# Designing a helical minibinder against YcnE

An exposed helical surface poses a mixed chemical problem: a binder must cover its small nonpolar side chains while accommodating the charged groups beside them. The site considered here, on the putative monooxygenase YcnE from Bacillota, sets valine and proline among glutamate, lysine and arginine.

Target sequence: MIVLIAKSVVPQKNKEAFLQVAEKLVSETRKEAGCIFYDFVKDSNEENVYYFVEKYTDQEAVEAHKNSEHFVTYAPKMRALREDAQLIQCDVLTFE

Starting minibinder, 73 residues: SNEVRAELEALVKELAGAGPEEEDKVLSKIFKKVKSAEELDLGVALIEKYIKDETMRADTIIWLRNYYYSDDH

Co-folded model of the target and the binder:
């Protein structure tokens, strides 16, 4: 299983537009068969910082997400609205 | 190629007439069709030719470039 953590730094002037697109992206992504969870969250301490916290069954599911109509459409719109971003991909560790 | 050129032109014309429910689907098709710098320049030129709304025209070009140059794909 794979976790993605996508950080976005969004200027105040773009927050409303960014949140509107993010809401649509969250709604559509949660319908993907390989998506275990997909949450859009705000940093509690950094006013302009948001994250997508995402979990997928495998790398094939991550690629299906990246090729989806909603990702292809909404990711470029969000990129236009943010001033900084970071993506971290993690493998889920298994514990007994 | 002439086939890709014709397909991009048809999609951009479709975008120009699209309502809110179809716009994102058409945008997705346009973005996925553009796979080279030549096709990007063609896509930009077609958007400039057929998209009359100044804001939509400018935004669509920005989004297409963002998609094409994105590390996300």
């Amino acid at each position: 299983m794979i976790v993605l953590i996508a950080k976005s730094v969004v200027p105040q002037k773009n927050k409303e537009a960014f949140l509107q697109v993010a809401e649509k992206l969250v709604s559509e992504t949660r319908k993907e068969a390989g998506c275990i969870f997909y949450d859009f969250v705000k940093d509690s301490n950094e006013e302009n910082v948001y994250y997508f916290v995402e979990k997928y069954t495998d790398q094939e599911a991550v690629e299906a997400h990246k090729n989806s109509e909603h990702f292809v459409t909404y990711a470029p719109k969000m990129r236009a609205l943010r001033e900084d971003a970071q993506l971290i991909q993690c493998d889920v560790l298994t514990f007994e | 190629s002439n086939e890709v050129r014709a397909e991009l032109e048809a999609l951009v014309k479709e975008l120009a007439g699209a309502g809110p429910e179809e716009e994102d689907k058409v945008l997705s098709k346009i973005f996925k069709k553009v796979k080279s710098a030549e096709e990007l320049d063609l896509g930009v030129a077609l958007i400039e030719k057929y998209i009359k709304d100044e804001t939509m025209r400018a935004d669509t070009i920005i989004w297409l470039r963002n998609y094409y140059y994105s590390d996300d794909h």

All structures and outcomes below are computed predictions, and experiments might show different effects on binding.

At the start, binder helix 2 presents D24, K25, S28, F31 and K32 to the target stretch from N67 to K77. Binder helix 4 gathers W63, N66 and Y67 around target P76. Each design is made from the best one so far, the incumbent, and compared with it. Mutations always refer to the binder.

## 1. D24E, F31A and N66H

The design combining D24E, F31A and N66H ranks far worse than the starting binder. Originally, D24 forms a hydrogen bond with target Y74 and a salt bridge with target K77, F31 covers target V72 and P76, and N66 hydrogen-bonds to the backbone of that proline. The variant cannot be placed reliably, so its contacts are unknown, and the loss cannot be assigned to any one mutation.

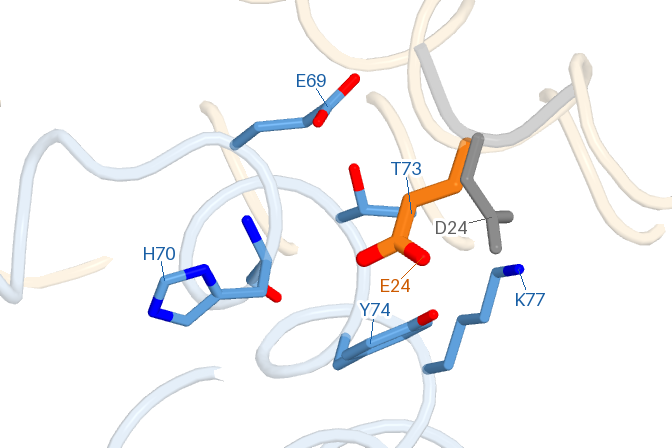
D24E overlaid on the earlier pose, with the old side chain gray, the new one orange, and target residues including T73, Y74 and K77 blue. The close-ups each come from a single predicted structure, whose polar contacts are dashed; some don't hold up in repeat predictions, and the text doesn't count them.

## 2. N66Y

N66Y alone also ranks far worse. The asparagine lies against target P76 and R79 and hydrogen-bonds to the P76 backbone, whereas the tyrosine variant has no dependable binding geometry. A bulky ring probably cannot reproduce the short reach of an amide to a backbone carbonyl.

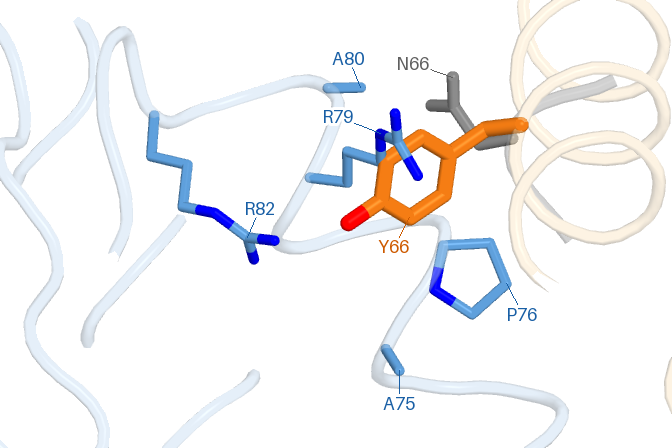
N66Y superimposed on the earlier pose, near target P76, R79 and A80.

## 3. W63Y

With W63Y, the design ranks worse, and the starting binder remains the incumbent. Both aromatic residues rest on target P76 and K77, so the partners do not change. The larger indole may cover the proline ring and the aliphatic part of the lysine more fully.

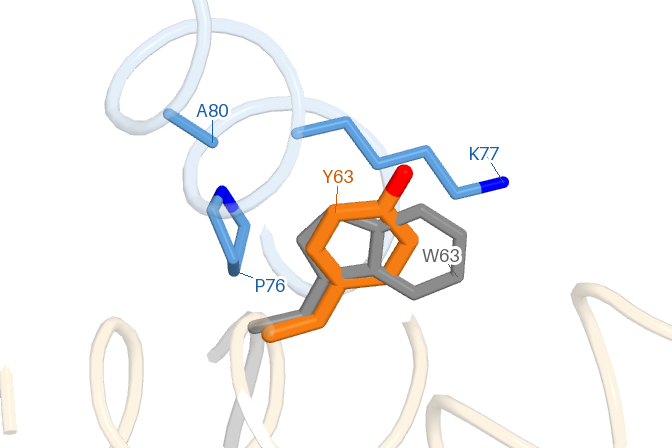
W63Y beside target P76, K77 and A80.

## 4. H73N

H73N ranks better and is carried forward. This position ends the binder's terminal loop, and neither histidine nor asparagine holds a persistent contact with the target. Elsewhere, binder F31 loses its packing against target P76. These contacts do not explain the improvement.

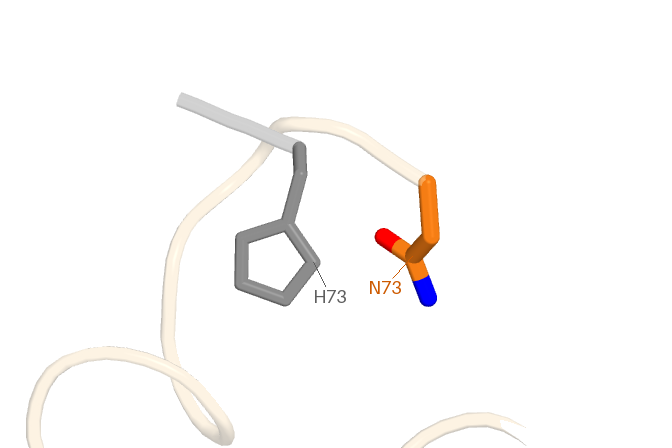
H73N with the old binder laid onto the new pose and no target residue near enough to draw.

## 5. K25H

Adding K25H gives a design that ranks far worse than the new incumbent. In helix 2, the lysine packs against target E69 and makes a backbone hydrogen bond with it. Histidine also packs and hydrogen-bonds there, while binder F31 regains target P76. Losing a positive charge beside glutamate could matter in this background, but the contacts offer no clear account of so large a drop.

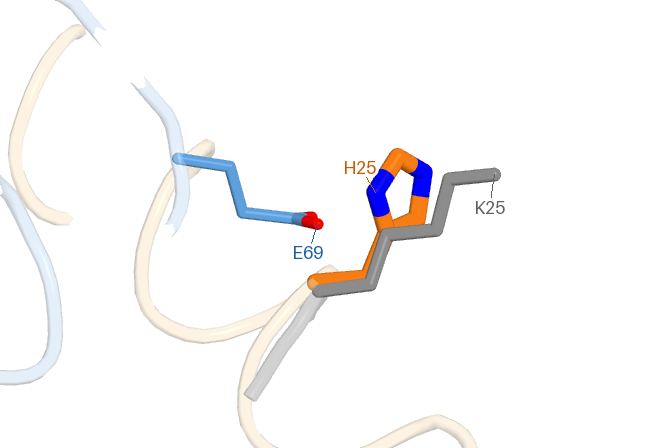
K25H next to target E69.

## 6. I62K

The I62K design ranks far worse and is set aside. Isoleucine in helix 4 only grazes target A80, whereas lysine packs against it, and binder F31 again reaches target P76. Added contact is therefore no guarantee of improvement. One possible cost is that alanine offers nothing to compensate a charge brought up against it.

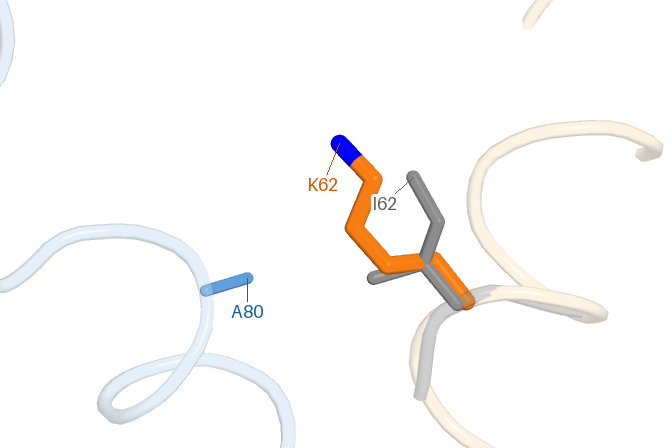
I62K alongside target A80.

## 7. D24W

D24W ranks far worse than the incumbent. The aspartate sits against target T73 and Y74, hydrogen-bonds to Y74 and pairs with target K77. With tryptophan, no trustworthy arrangement of the complex emerges. A large neutral ring cannot form the salt bridge and probably fits poorly where a compact carboxylate sat.

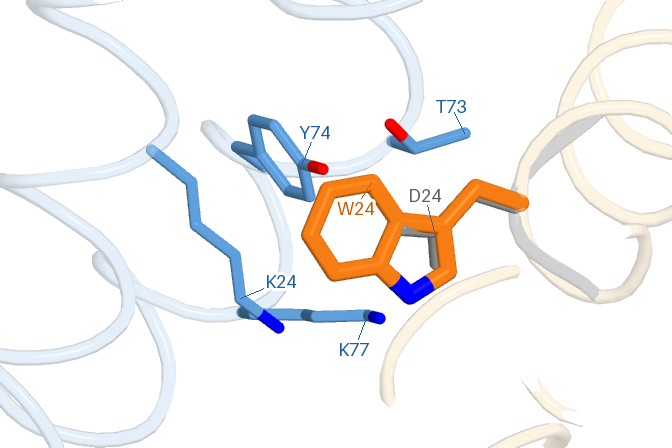
D24W overlaid on the earlier pose, among target K24, T73, Y74 and K77.

## 8. L27S

The single mutation L27S ranks far worse. Leucine makes only glancing contact with target T73 and K77, yet the serine variant's placement is uncertain. The leucine may support helix 2 and its interface residues through hydrophobic packing, which a small polar side chain would not supply.

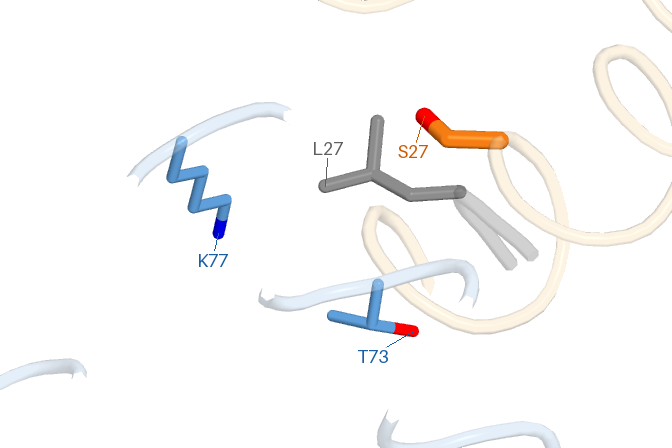
L27S near target T73 and K77.

## 9. D24L, L27F and I62K

Together, D24L, L27F and I62K rank far worse, leaving the H73N design as incumbent. The combination removes the carboxylate that engages target Y74 and K77, enlarges a residue bordering target T73, and repeats a mutation already unfavorable alone. No reliable complex is predicted, and the contributions cannot be separated.

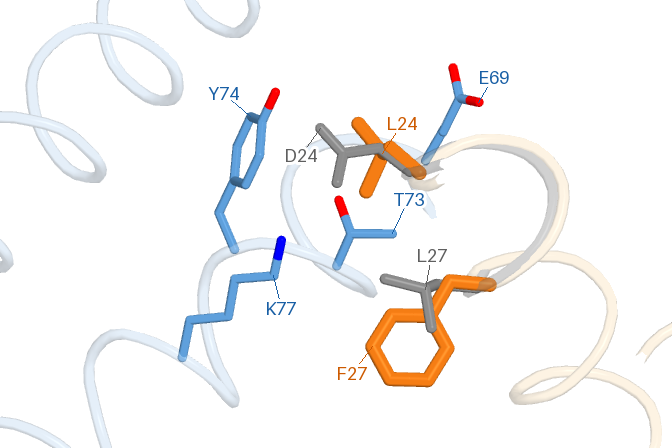
D24L and L27F superimposed on the earlier pose, with target E69, T73, Y74 and K77.

## 10. S28Y

S28Y ranks better and joins H73N in the incumbent. Serine touches only target E69, while tyrosine extends from helix 2 across both E69 and V72 of the target. Covering the nonpolar valine with a ring is a plausible source of the gain.

The neighbors also adjust. Binder K32 trades its hydrogen bond to the backbone of target N67 for another with the same residue. Binder D24 stops packing against target Y74, as does binder K25 against target E69.

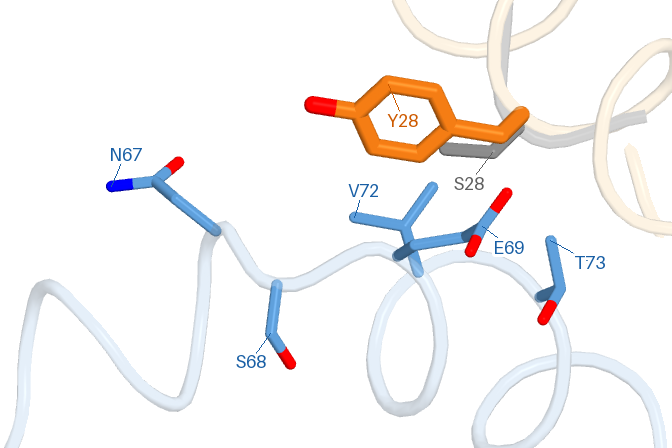
S28Y with target N67, S68, E69, V72 and T73.

## 11. Y28A, W63Y and N66L

A design carrying Y28A, W63Y and N66L ranks far worse. Binder A28 still touches target E69 and V72, and binder Y63 still meets target P76 and K77, though both side chains are smaller. Binder L66 keeps the packing on target P76 and R79 and adds A80, but loses the hydrogen bond to the proline backbone. That loss and the reduced aromatic surface may both contribute; only W63Y has been shown to be unfavorable alone.

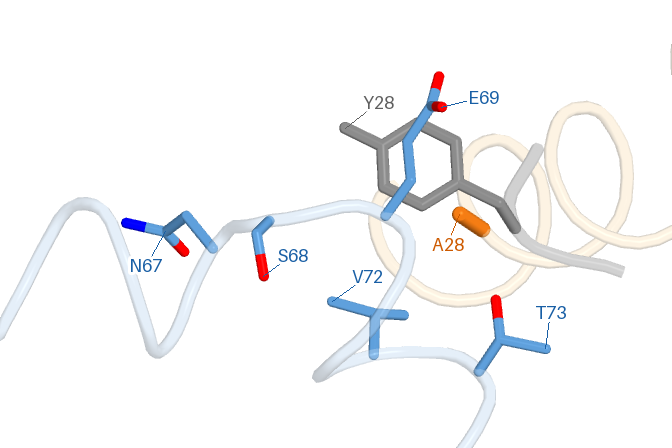
Y28A facing target E69, V72 and their neighbors.

## 12. K25H

Made on the incumbent that now contains Y28, K25H ranks about the same and is not retained. The lysine's salt bridge with target E69 gives way to a hydrogen bond and packing from histidine, apparently an even exchange. The contrast with design 5 suggests that the effect depends on binder position 28, about one helical turn away, which contacts the same glutamate.

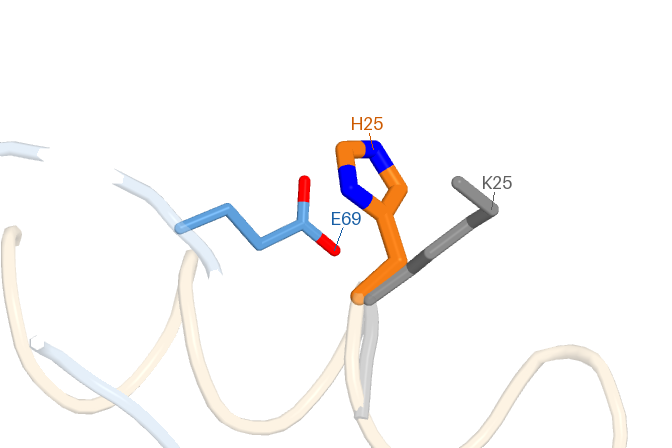
K25H and target E69.

## 13. T60I, W63Y and L64A

T60I, W63Y and L64A, all in helix 4, together rank far worse. In the incumbent, neither T60 nor L64 consistently touches the target, while W63 lies on target P76 and K77. The variant lacks a credible docked position. W63Y probably contributes, given design 3, but the other mutations could also alter packing within the binder.

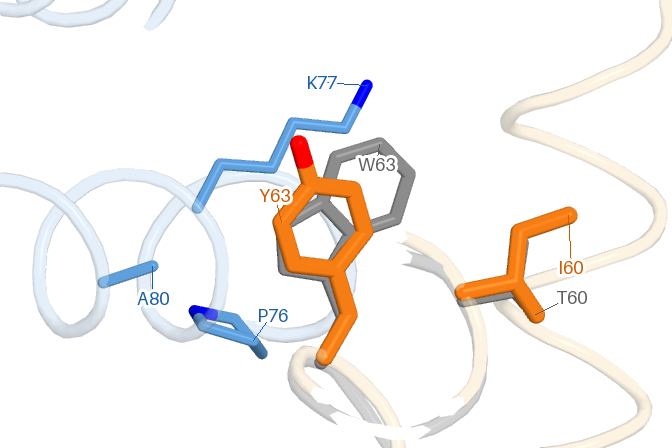
W63Y and T60I with target P76, K77 and A80.

## 14. E22T, K25H and L64A

The combination of E22T, K25H and L64A ranks better, and all three pass into the incumbent. Binder H25 again replaces the salt bridge to target E69 with a hydrogen bond and packing. Binder positions 22 and 64 have no lasting target contact before or after. Elsewhere, binder D24 recovers packing on target Y74 and binder F31 on target P76, while binder K32 loses its hydrogen bond to target N67.

Because K25H alone is neutral in this background, the gain seems to require E22T, L64A or both, perhaps through a small change in how the helices sit.

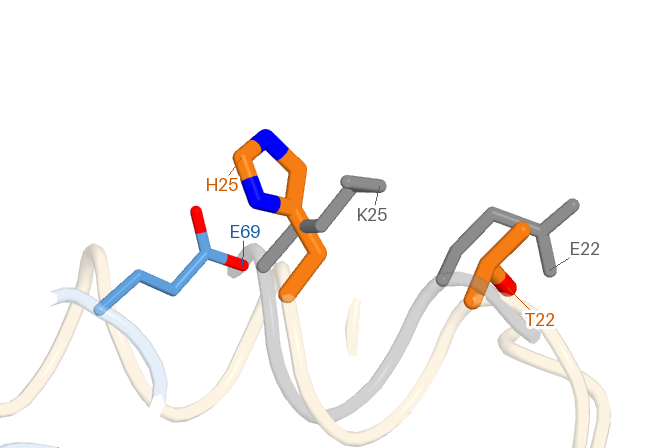
K25H and E22T shown with target E69.

## 15. N73S

N73S ranks about level with the incumbent, which keeps its asparagine. That terminal residue only brushes target L87, and serine makes no sustained contact. The marginal touch appears to matter little.

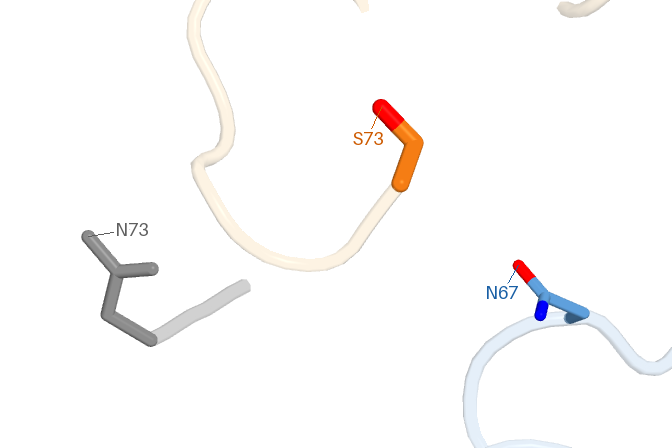
N73S with target N67, the old binder laid onto the new pose.

## 16. D24S, F31Y and N73L

With D24S, F31Y and N73L, the design ranks far worse and is not kept. D24S removes the charge paired with target K77, F31Y adds a hydroxyl to a ring lying on target V72, T73 and P76, and N73L makes the terminal side chain hydrophobic. The predicted complex is too uncertain to supply new contacts. Losing the aspartate is a reasonable suspect, although this design does not isolate it.

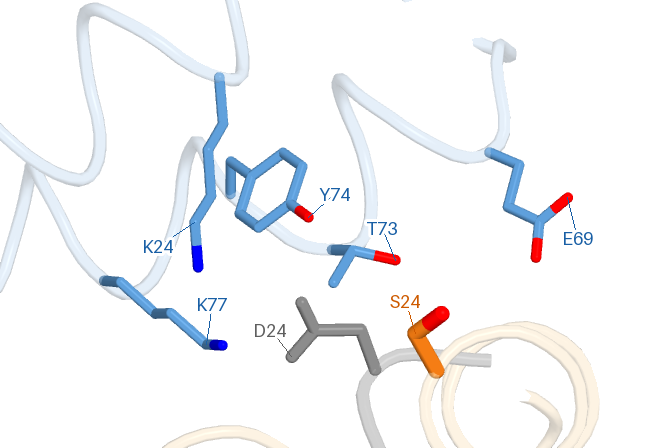
D24S overlaid on the earlier pose, near target E69, T73, Y74 and K77.

## The resulting binder and the preferences of the site

Design 14 is the best overall. It carries E22T, K25H, S28Y, L64A and H73N, ranks far better than the starting binder, and has a confidently predicted interface.

Final sequence: SNEVRAELEALVKELAGAGPETEDHVLYKIFKKVKSAEELDLGVALIEKYIKDETMRADTIIWARNYYYSDDN

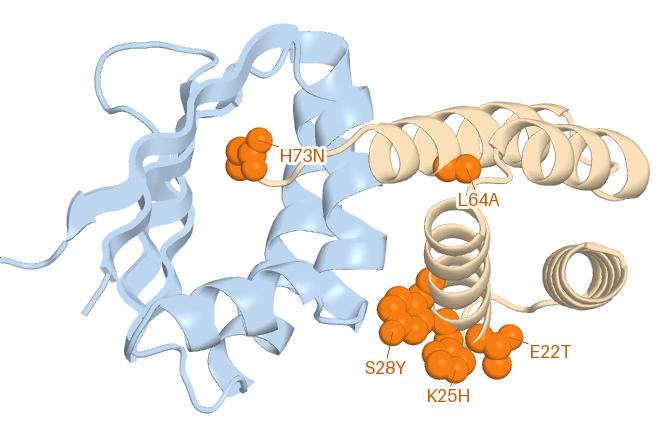
The whole final complex, with the target pale blue, the binder pale orange, and side chains that differ from the start as orange spheres.

The predictions favor aromatic cover over target V72 and P76. Binder Y28 spans target E69 and V72, binder F31 and Y67 each cover the valine and proline, and binder W63 lies over the proline and target K77. Single mutations support tyrosine over serine at position 28 and tryptophan over tyrosine at 63. The case for F31 is less direct, since it changes only in combinations. Binder Y67 and K32, which also rests on target V72, are never varied.

Around this cover, the predictions favor short polar side chains with specific partners: aspartate at binder position 24 for target Y74 and K77, and asparagine at 66 for the backbone of target P76. Every design replacing either ranks far worse, although only the bulky D24W and N66Y are tested alone. Binder position 25 can meet target E69 with lysine or, once Y28 is present, histidine.

Residues with little or no target contact also deserve care. The predictions favor keeping binder L27 and I62, where serine and lysine respectively are costly, and they reward H73N and the combination containing E22T and L64A for reasons that remain unclear. For predicted binding, the changes to avoid are shrinking the aromatic cover, making those flanking hydrophobic residues polar, and giving up the polar contacts of binder D24 and N66 for added bulk.